The target is serine/threonine-specific protein phosphatase 1 from Enterobacterales.

Target sequence: MDKPIPMTPIIYQRIDGAEYRHIYVVGDLHGCLSMLEEQLARVRFDAASDLLLSVGDLADRGPDCIGCLALIDEPWFICARGNHEQMAIDALNETNIERWLRNGGEWFYALEGEREVEARRLIHKTNQLPHVIEISTSQGIVVVAHADYTSDHYEFGKPLDGYQVIWNRDRVNNALAGRYQEISGAKAFYFGHTPVEHPQVFANQHYIDTGAVFGGYLTLQQIQ

Starting binder sequence: MFDFDVDEDKIARLANKGNFRELLEYLAEHNEELRKEYEKVKDWPETKLFFFFVRLFGDPFIDF

Here is the predicted structure of the unmutated complex.
């Protein structure tokens, strides 16, 4: 007799990539807006025809947290929910404020006036962000999530533990130790969260958090 | 990997500000095993010290 495991419903978003010319995926931002602008200029990103997907972690630690959060208002930017978005949401609901502060949330509590109002609006809006993005591309189905897709078989809408999807490091740590396999059901998966020196590919999982805020660089990869 | 009796709030402040040289020096004062490993890399640039830190400590010190 199996005991049920409580699972928090997660939000999936499906995107038809055929609506866009080029599609890019970017690693954790952590307020590094200028680095993103450099990468978009390098590829001559066209906001009218191209799409940028983000693995999440838009704010905390870096120099322009509000500027990175404001990207969620742009129609050319679609973002997976990261653990730093969830910590901010929880803190604004007066839950685990100290956890957010220990993880770089102090910038928010230094805000005053219109900047505080705008930051609160943006953080509240991140509660609508999907945990898992599925996008159909010319190369096949691509999946974006912040940390991991915690199953070896992808299916749109599959219930997963949302905490693990945005926090888990077991898959990437196993992969770095040489233990990995495909996740069936999609062509490729893109994850951030765990910093790596250079982008890593293990079977069909791509880890693209290259430590932008900590002196690394910002990875922007074209998937269409 | 390492057992520390240290101020966790100081660790978080240093890590969030990217002060990984100071962070590693503080931790090395409290753990001889880490002191030995840090001595091998102490002259590295700050960026390399960040990835050294991540390899040794992982997420408990980066996202608490």
């Amino acid at each position: 007799m199996d005991k049920p495991i409580p699972m928090t419903p997660i939000i999936y978003q499906r995107i038809d990539g055929a609506e866009y010319r080029h599609i890019y995926v970017v690693g954790d931002l952590h307020g590094c807006l200028s680095m993103l602008e450099e990468q978009l200029a390098r590829v001559r990103f066209d906001a009218a025809s191209d799409l940028l997907l983000s693995v999440g972690d838009l704010a905390d630690r870096g120099p322009d947290c509000i500027g990175c959060l404001a990207l969620i208002d742009e129609p050319w930017f679609i973002c997976a929910r990261g653990n730093h978005e969830q910590m901010a949401i929880d803190a604004l609901n007066e839950t685990n404020i100290e956890r957010w502060l220990r993880n770089g949330g102090e910038w928010f509590y230094a805000l005053e006036g219109e900047r505080e109002v705008e930051a609160r609006r943006l953080i509240h809006k991140t509660n609508q962000l999907p945990h898992v993005i599925e996008i159909s591309t010319s190369q096949g189905i691509v999946v974006v999530a912040h940390a991991d897709y915690t199953s070896d078989h992808y299916e749109f809408g599959k219930p997963l533990d949302g905490y693990q999807v945005i926090w888990n490091r077991d898959r990437v740590n196993n992969a770095l130790a040489g233990r990995y396999q495909e996740i069936s059901g999609a062509k490729a998966f893109y994850f951030g969260h765990t910093p790596v020196e250079h982008p890593q590919v293990f079977a069909n999982q791509h880890y693209i958090d290259t430590g932008a805020v900590f002196g690394g660089y910002l990875t922007l990869q074209q998937i269409q | 990997m390492f057992d520390f009796d240290v101020d966790e709030d100081k660790i978080a402040r240093l890590a969030n500000k990217g002060n990984f040289r100071e962070l590693l020096e503080y931790l090395a004062e409290h753990n001889e095993e880490l002191r030995k490993e840090y001595e091998k890399v102490k002259d590295w640039p700050e960026t390399k010290l960040f990835f050294f830190f991540v390899r040794l400590f992982g997420d408990p010190f980066i996202d608490f």

Nothing here is measured in a lab: the structures are computed, and each effect is judged by how a prediction model scores the interface.

The first mutant carries D59Y, which is predicted to be harmless. Asp59, in the binder's C-terminal tail, forms a salt bridge with the target's Arg169. Tyrosine gives up the charge but still lies against Arg169, reaches Thr194 and Pro195, and hydrogen bonds to the Pro195 backbone. The new contacts may simply offset the lost ion pair. The starting design remains the incumbent, the best design so far.

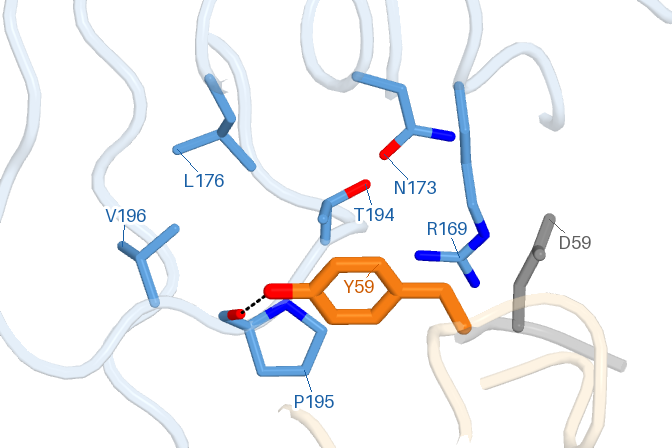
D59Y is shown with the old side chain in gray, the new one in orange and target residues, including Arg169, Thr194 and Pro195, in blue. Throughout, dashed lines are the polar contacts of just the one model drawn; the text counts only contacts that most of the models share.

F50I is expected to leave affinity about the same, and is not kept. Phe50, in the binder's fourth helix, rests on the target's Pro195 and Phe214, and isoleucine reaches both. This nonpolar patch apparently accepts a branched aliphatic side chain as readily as a ring.

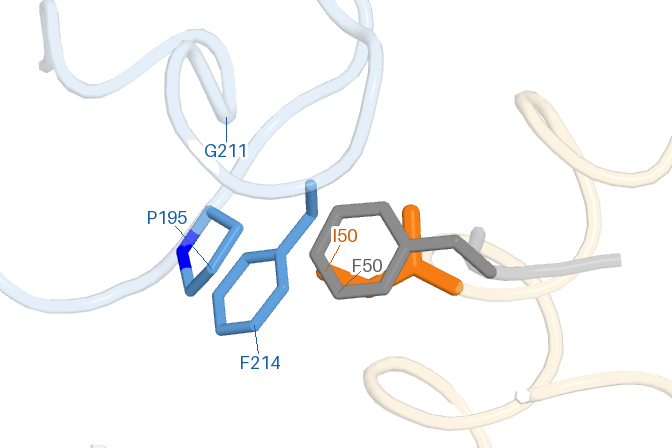
F50I is shown beside the target's Pro195, Gly211 and Phe214.

Next come E8R and F20M, which together score level with the incumbent. In the first helix, Glu8 only grazes the target's Arg102, and arginine sets a like charge beside it. In the second, methionine loses Phe20's contact with the target's Phe214. Both changes look unfavorable, but the binder shifts and its Phe61 settles against the target's Arg61 and Phe214, perhaps compensating. Neither edit is kept.

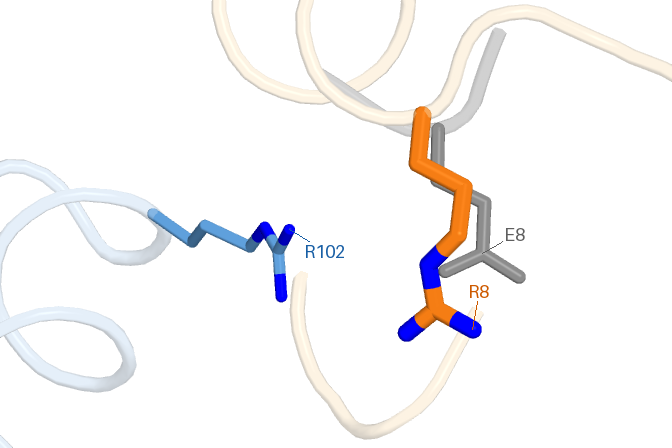
E8R is shown next to the target's Arg102.

Combining A12V, F50Y and D59E makes no appreciable difference to predicted binding. Valine sits against the target's Arg102 as Ala12 does, and tyrosine keeps Phe50's contacts with Pro195 and Phe214. Glutamate retains the charge of Asp59 but loses the salt bridge to the target's Arg169, again suggesting that this pair is dispensable. The incumbent stays.

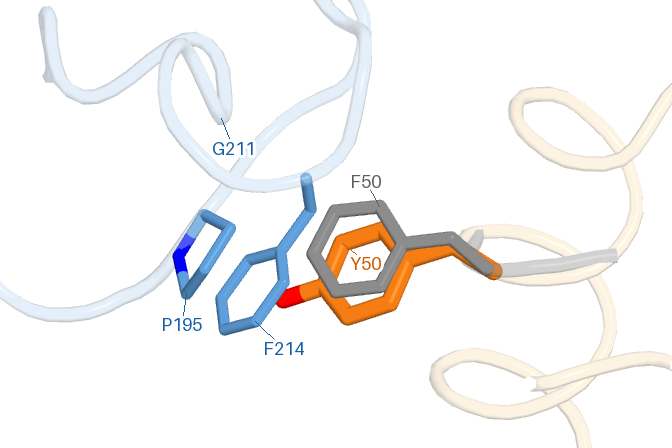
F50Y is shown with the target's Pro195, Gly211 and Phe214.

P60E is predicted to boost binding greatly, and this mutant becomes the incumbent. Neither side chain at this tail position makes a steady contact with the target. The changes appear at the binder's Asp63, which loses its salt bridge to Arg61 and hydrogen bond to Asn83, but escapes the like charge of the target's Asp57. It gains a salt bridge to Arg99, a hydrogen bond to Asn103 and a backbone hydrogen bond to Arg61.

Much of that rearrangement also accompanies D59Y without benefit, so the two new hydrogen bonds are the more distinctive feature. Removing proline's rigid ring may let the tail settle better, and the added negative charge may suit a site rich in arginines.

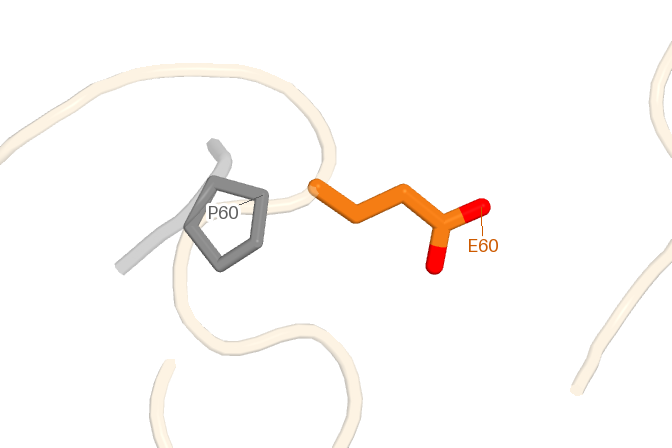
P60E is shown with no target residue close enough to be drawn.

The mutant with N19D, T47P and F53Y is expected to enhance affinity, and all three edits are carried forward. Binder positions 19 and 53 have no steady target contact before or after. Thr47 hydrogen bonds to the backbone of the target's Gly215, whereas proline only nestles against that residue. Proline often suits the start of a helix and may steady the fourth one, but the contacts do not explain the gain, and no single edit can be credited.

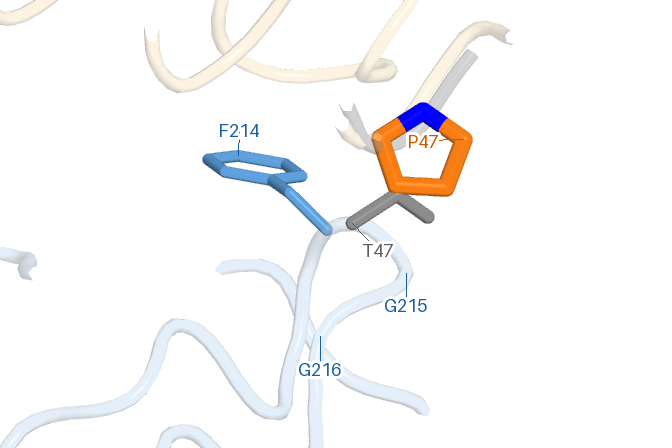
T47P is shown beside the target's Phe214, Gly215 and Gly216.

E8P, K36E and K48S are together predicted to be neutral. Pro8 brushes the target's Arg102, position 36 in the third helix stays out of the interface, and serine removes Lys48's slight contact with the target's Glu197. These positions appear peripheral, and the incumbent is unchanged.

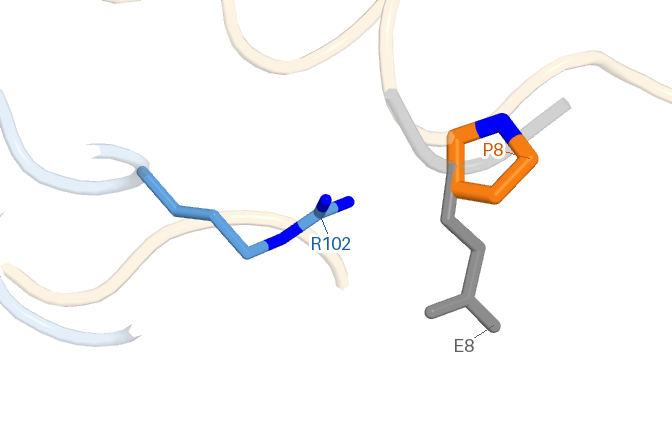
E8P is shown near the target's Arg102.

With R55W, D59E and I62W, the binder is far inferior by the score, so the edits are dropped. Position 55 makes no steady target contact either way, and Glu59 again loses the salt bridge to the target's Arg169. Ile62 touches the target only lightly, while tryptophan presses against Arg61 and Phe214. Meanwhile the binder's Phe64 loses its contact with Phe214 and its backbone hydrogen bond to His193. Since D59E is tolerated in an earlier mutant, suspicion falls on the tryptophans, and the one at 62 may crowd the end of the tail.

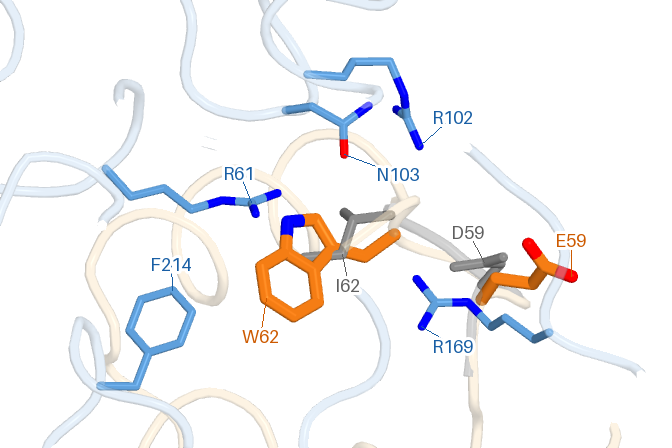
I62W and D59E are shown with the target's Arg61, Arg102, Asn103, Arg169 and Phe214.

Pairing E8P with K48S leaves predicted affinity essentially unchanged. As before, Pro8 skims the target's Arg102 and Ser48 falls short of Glu197. The result matches the version that includes K36E, so that edit seems to contribute little there. The pair is not adopted.

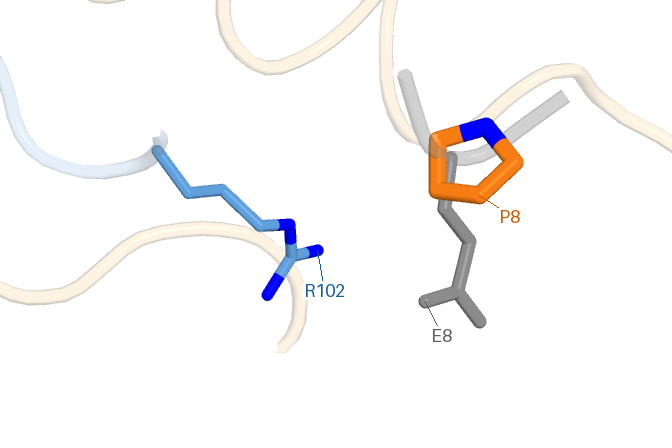
E8P is shown alongside the target's Arg102.

K36E with F57I is predicted to improve binding, giving a new incumbent. Neither binder position, in the third and fourth helices respectively, contacts the target steadily before or after. The only interface change is that the binder's Asp59 lies less snugly against Arg169, which does not explain the gain. The earlier neutral showing of K36E hints at F57I, perhaps acting through the binder's own packing, but that edit is not tested alone.

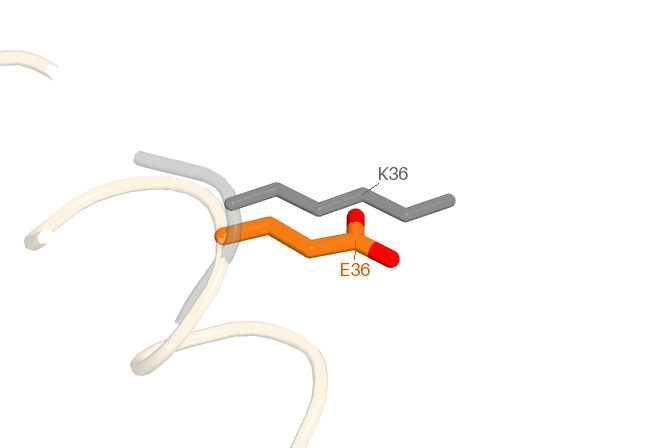
K36E is shown with no target residue near enough to appear.

A mutant bearing P47I, F51Y and V54M is expected to reduce affinity sharply and is set aside. All three lie in the fourth helix. Ile47 extends from the target's Gly215 to Gly216, and Met54 rests on Pro195 as valine does. Phe51 lies against the target's Pro195, Val196, Glu197 and Thr210, and tyrosine adds hydrogen bonds to the backbones of Val196 and Thr210.

Farther off, the binder's Asn16 loses contact with Gly104, and its Phe64 loses the hydrogen bond to His193. Larger side chains on this face may disturb how the whole binder sits, at a cost that extra hydrogen bonds do not repay.

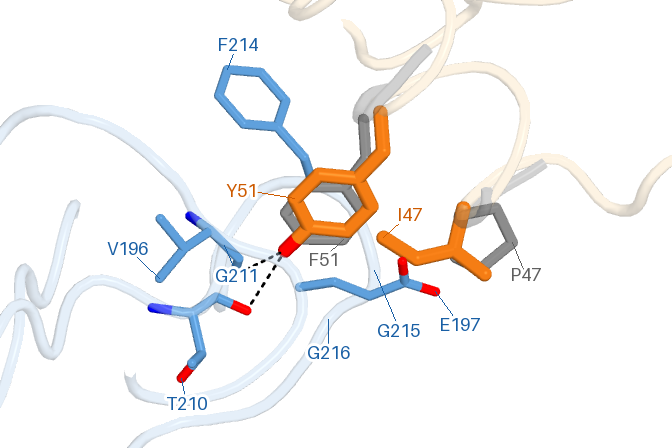
F51Y and P47I are shown with target residues including Val196, Glu197, Thr210 and Gly215.

K48Q is predicted to be harmless but offers no gain, so the incumbent stands. Lysine and glutamine both make only glancing contact with the target's Glu197. Opposite charges that never form a steady salt bridge seem to be worth little here.

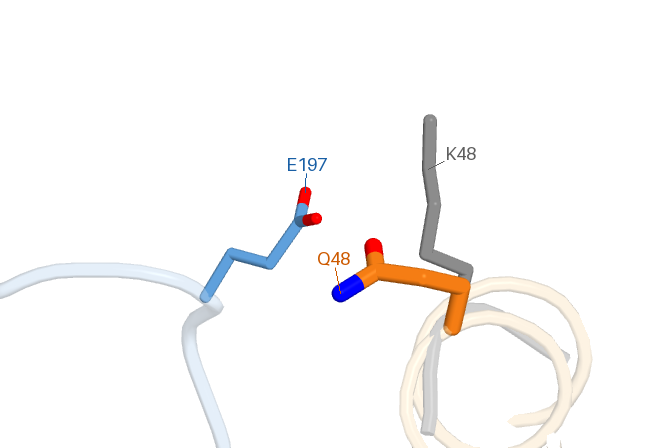
K48Q is shown next to the target's Glu197.

Together, I62Q and F64T are predicted to impair binding and are not kept. Gln62 retains isoleucine's light contacts with the target's Arg61, Arg102 and Asn103. The incumbent's Phe64, the binder's C-terminal residue, rests on Pro195 while its backbone hydrogen bonds to Asn83, Arg169 and His193. Threonine loses those bonds and only grazes the site. The ring may be what holds the chain end in position, although the edit at 62 could share the blame.

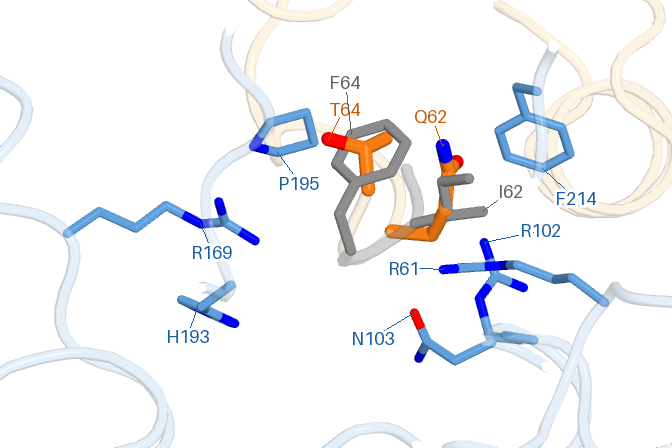
F64T and I62Q are shown with target residues including Arg61, Arg169, His193 and Pro195.

The combination of D9N, N16A and F64L is inferior by the score, and the incumbent holds. Asn9 reduces a salt bridge with the target's Arg102 to a hydrogen bond. Asn16, also in the first helix, hydrogen bonds to Arg61 and the Arg102 backbone and lies against Asn103 and Gly104. Alanine loses all of this. Leu64 still reaches the target's Pro195 and rests on Arg169, but trades phenylalanine's backbone bonds for one to His84. With both the helix and the tail altered, the loss cannot be pinned on one edit.

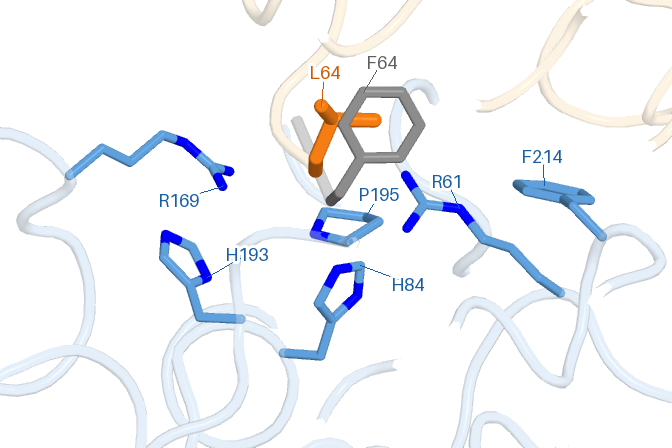
F64L is shown with target residues including His84, Arg169, His193 and Pro195.

I62E plus F64M is predicted to diminish binding severely, and both are discarded. Glu62 leaves isoleucine's neighbors and brushes the target's Arg99 and Trp167 instead. Met64 loses Pro195 and exchanges the incumbent's backbone hydrogen bonds for one to His84. Between them, the binder's Asp63 loses its backbone bonds to Arg61 and Asn103. The tail seems to slip as a unit, so adding negative charge near these arginines is not enough in itself.

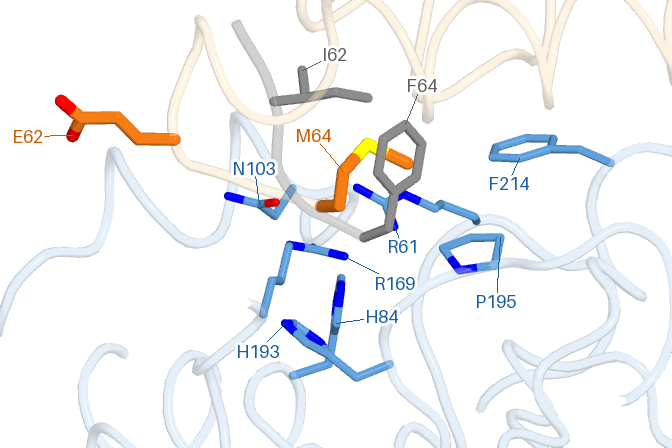
F64M and I62E are shown with target residues including Arg61, His84, Asn103 and Pro195.

The mutant carrying A15L, F50W and D63Q is predicted to be very harmful and is not adopted. Leu15 firms up a faint contact with the target's Phe214, and Trp50 spreads beyond Pro195 and Phe214 to Thr210, Gly211, Gly215 and Gly216. However, the binder's Asn16 pulls away from Asn103 and Gly104, and its Pro47 from Gly215, as if the added bulk were wedging the helices off the surface. Gln63 keeps aspartate's contacts with the target's Arg61, Asn103 and Trp167, though losing the charge in this basic region could also matter.

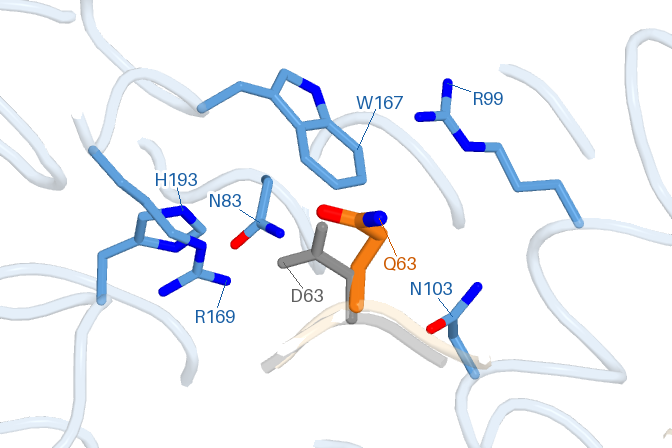
D63Q is shown with target residues including Arg99, Asn103, Trp167 and Arg169.

A12Y is expected to have little effect on affinity, leaving the incumbent in place. Tyrosine lies against the target's Arg102 as alanine does, while the binder's Asp9 loses its salt bridge to that arginine. The ring may replace what the ion pair supplies, or neither may matter much.

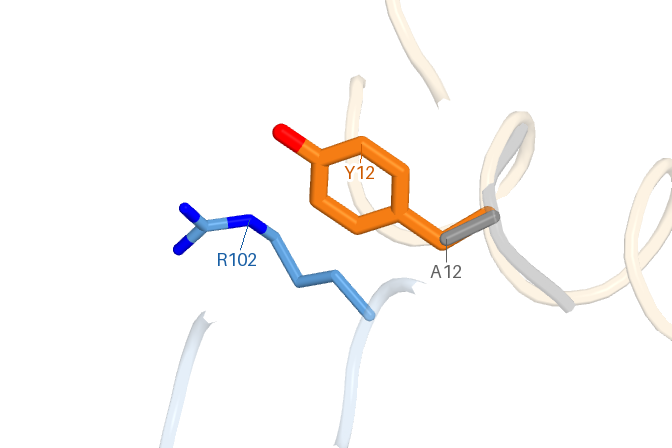
A12Y is shown beside the target's Arg102.

The best design overall carries P60E, N19D, T47P, F53Y, K36E and F57I. Its interface is confidently modelled, and it is predicted to bind far better than the start.

Final binder sequence: MFDFDVDEDKIARLANKGDFRELLEYLAEHNEELREEYEKVKDWPEPKLFFFYVRLIGDEFIDF

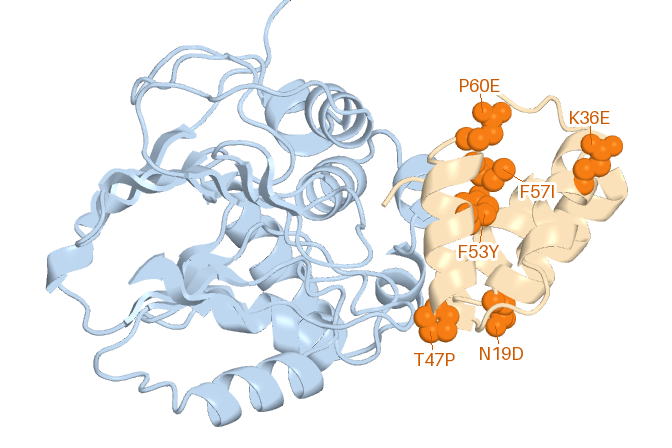
The final complex is shown with the target in pale blue, the binder in pale orange and the side chains that differ from the start as orange spheres.

For this target, the predictions favor a well-seated binder tail. Asp63 sits against the target's Asn103 and Trp167, and Phe64 rests on Pro195, with both backbones hydrogen bonded to the site. Keep an acid at 63, phenylalanine at 64 and isoleucine at 62, since every mutant altering them scores worse, although always in combination with other edits. Glutamate in place of proline at 60 is the one isolated gain, despite making no steady contact. Position 59 can do without its salt bridge to Arg169.

On the binder's first helix, the predictions favor keeping the amide of Asn16 for its hydrogen bonds to the target's Arg61 and Arg102. Glu8 and Asp9 pair with Arg102 in the final model but appear replaceable, and position 12 accepts small or aromatic side chains.

The target's surface around Pro195, Phe214 and Gly215 appears to want nonpolar side chains of measured size, supplied by the binder's Phe20, Pro47, Phe50, Phe51 and Val54. Isoleucine and tyrosine are also tolerated at 50. The predictions argue against enlarging several of these helix contacts at once, or adding tryptophan at 50 or 62, because the extra contacts come with losses elsewhere. They favor preserving the existing fit while exploring nearby positions that do not touch the target.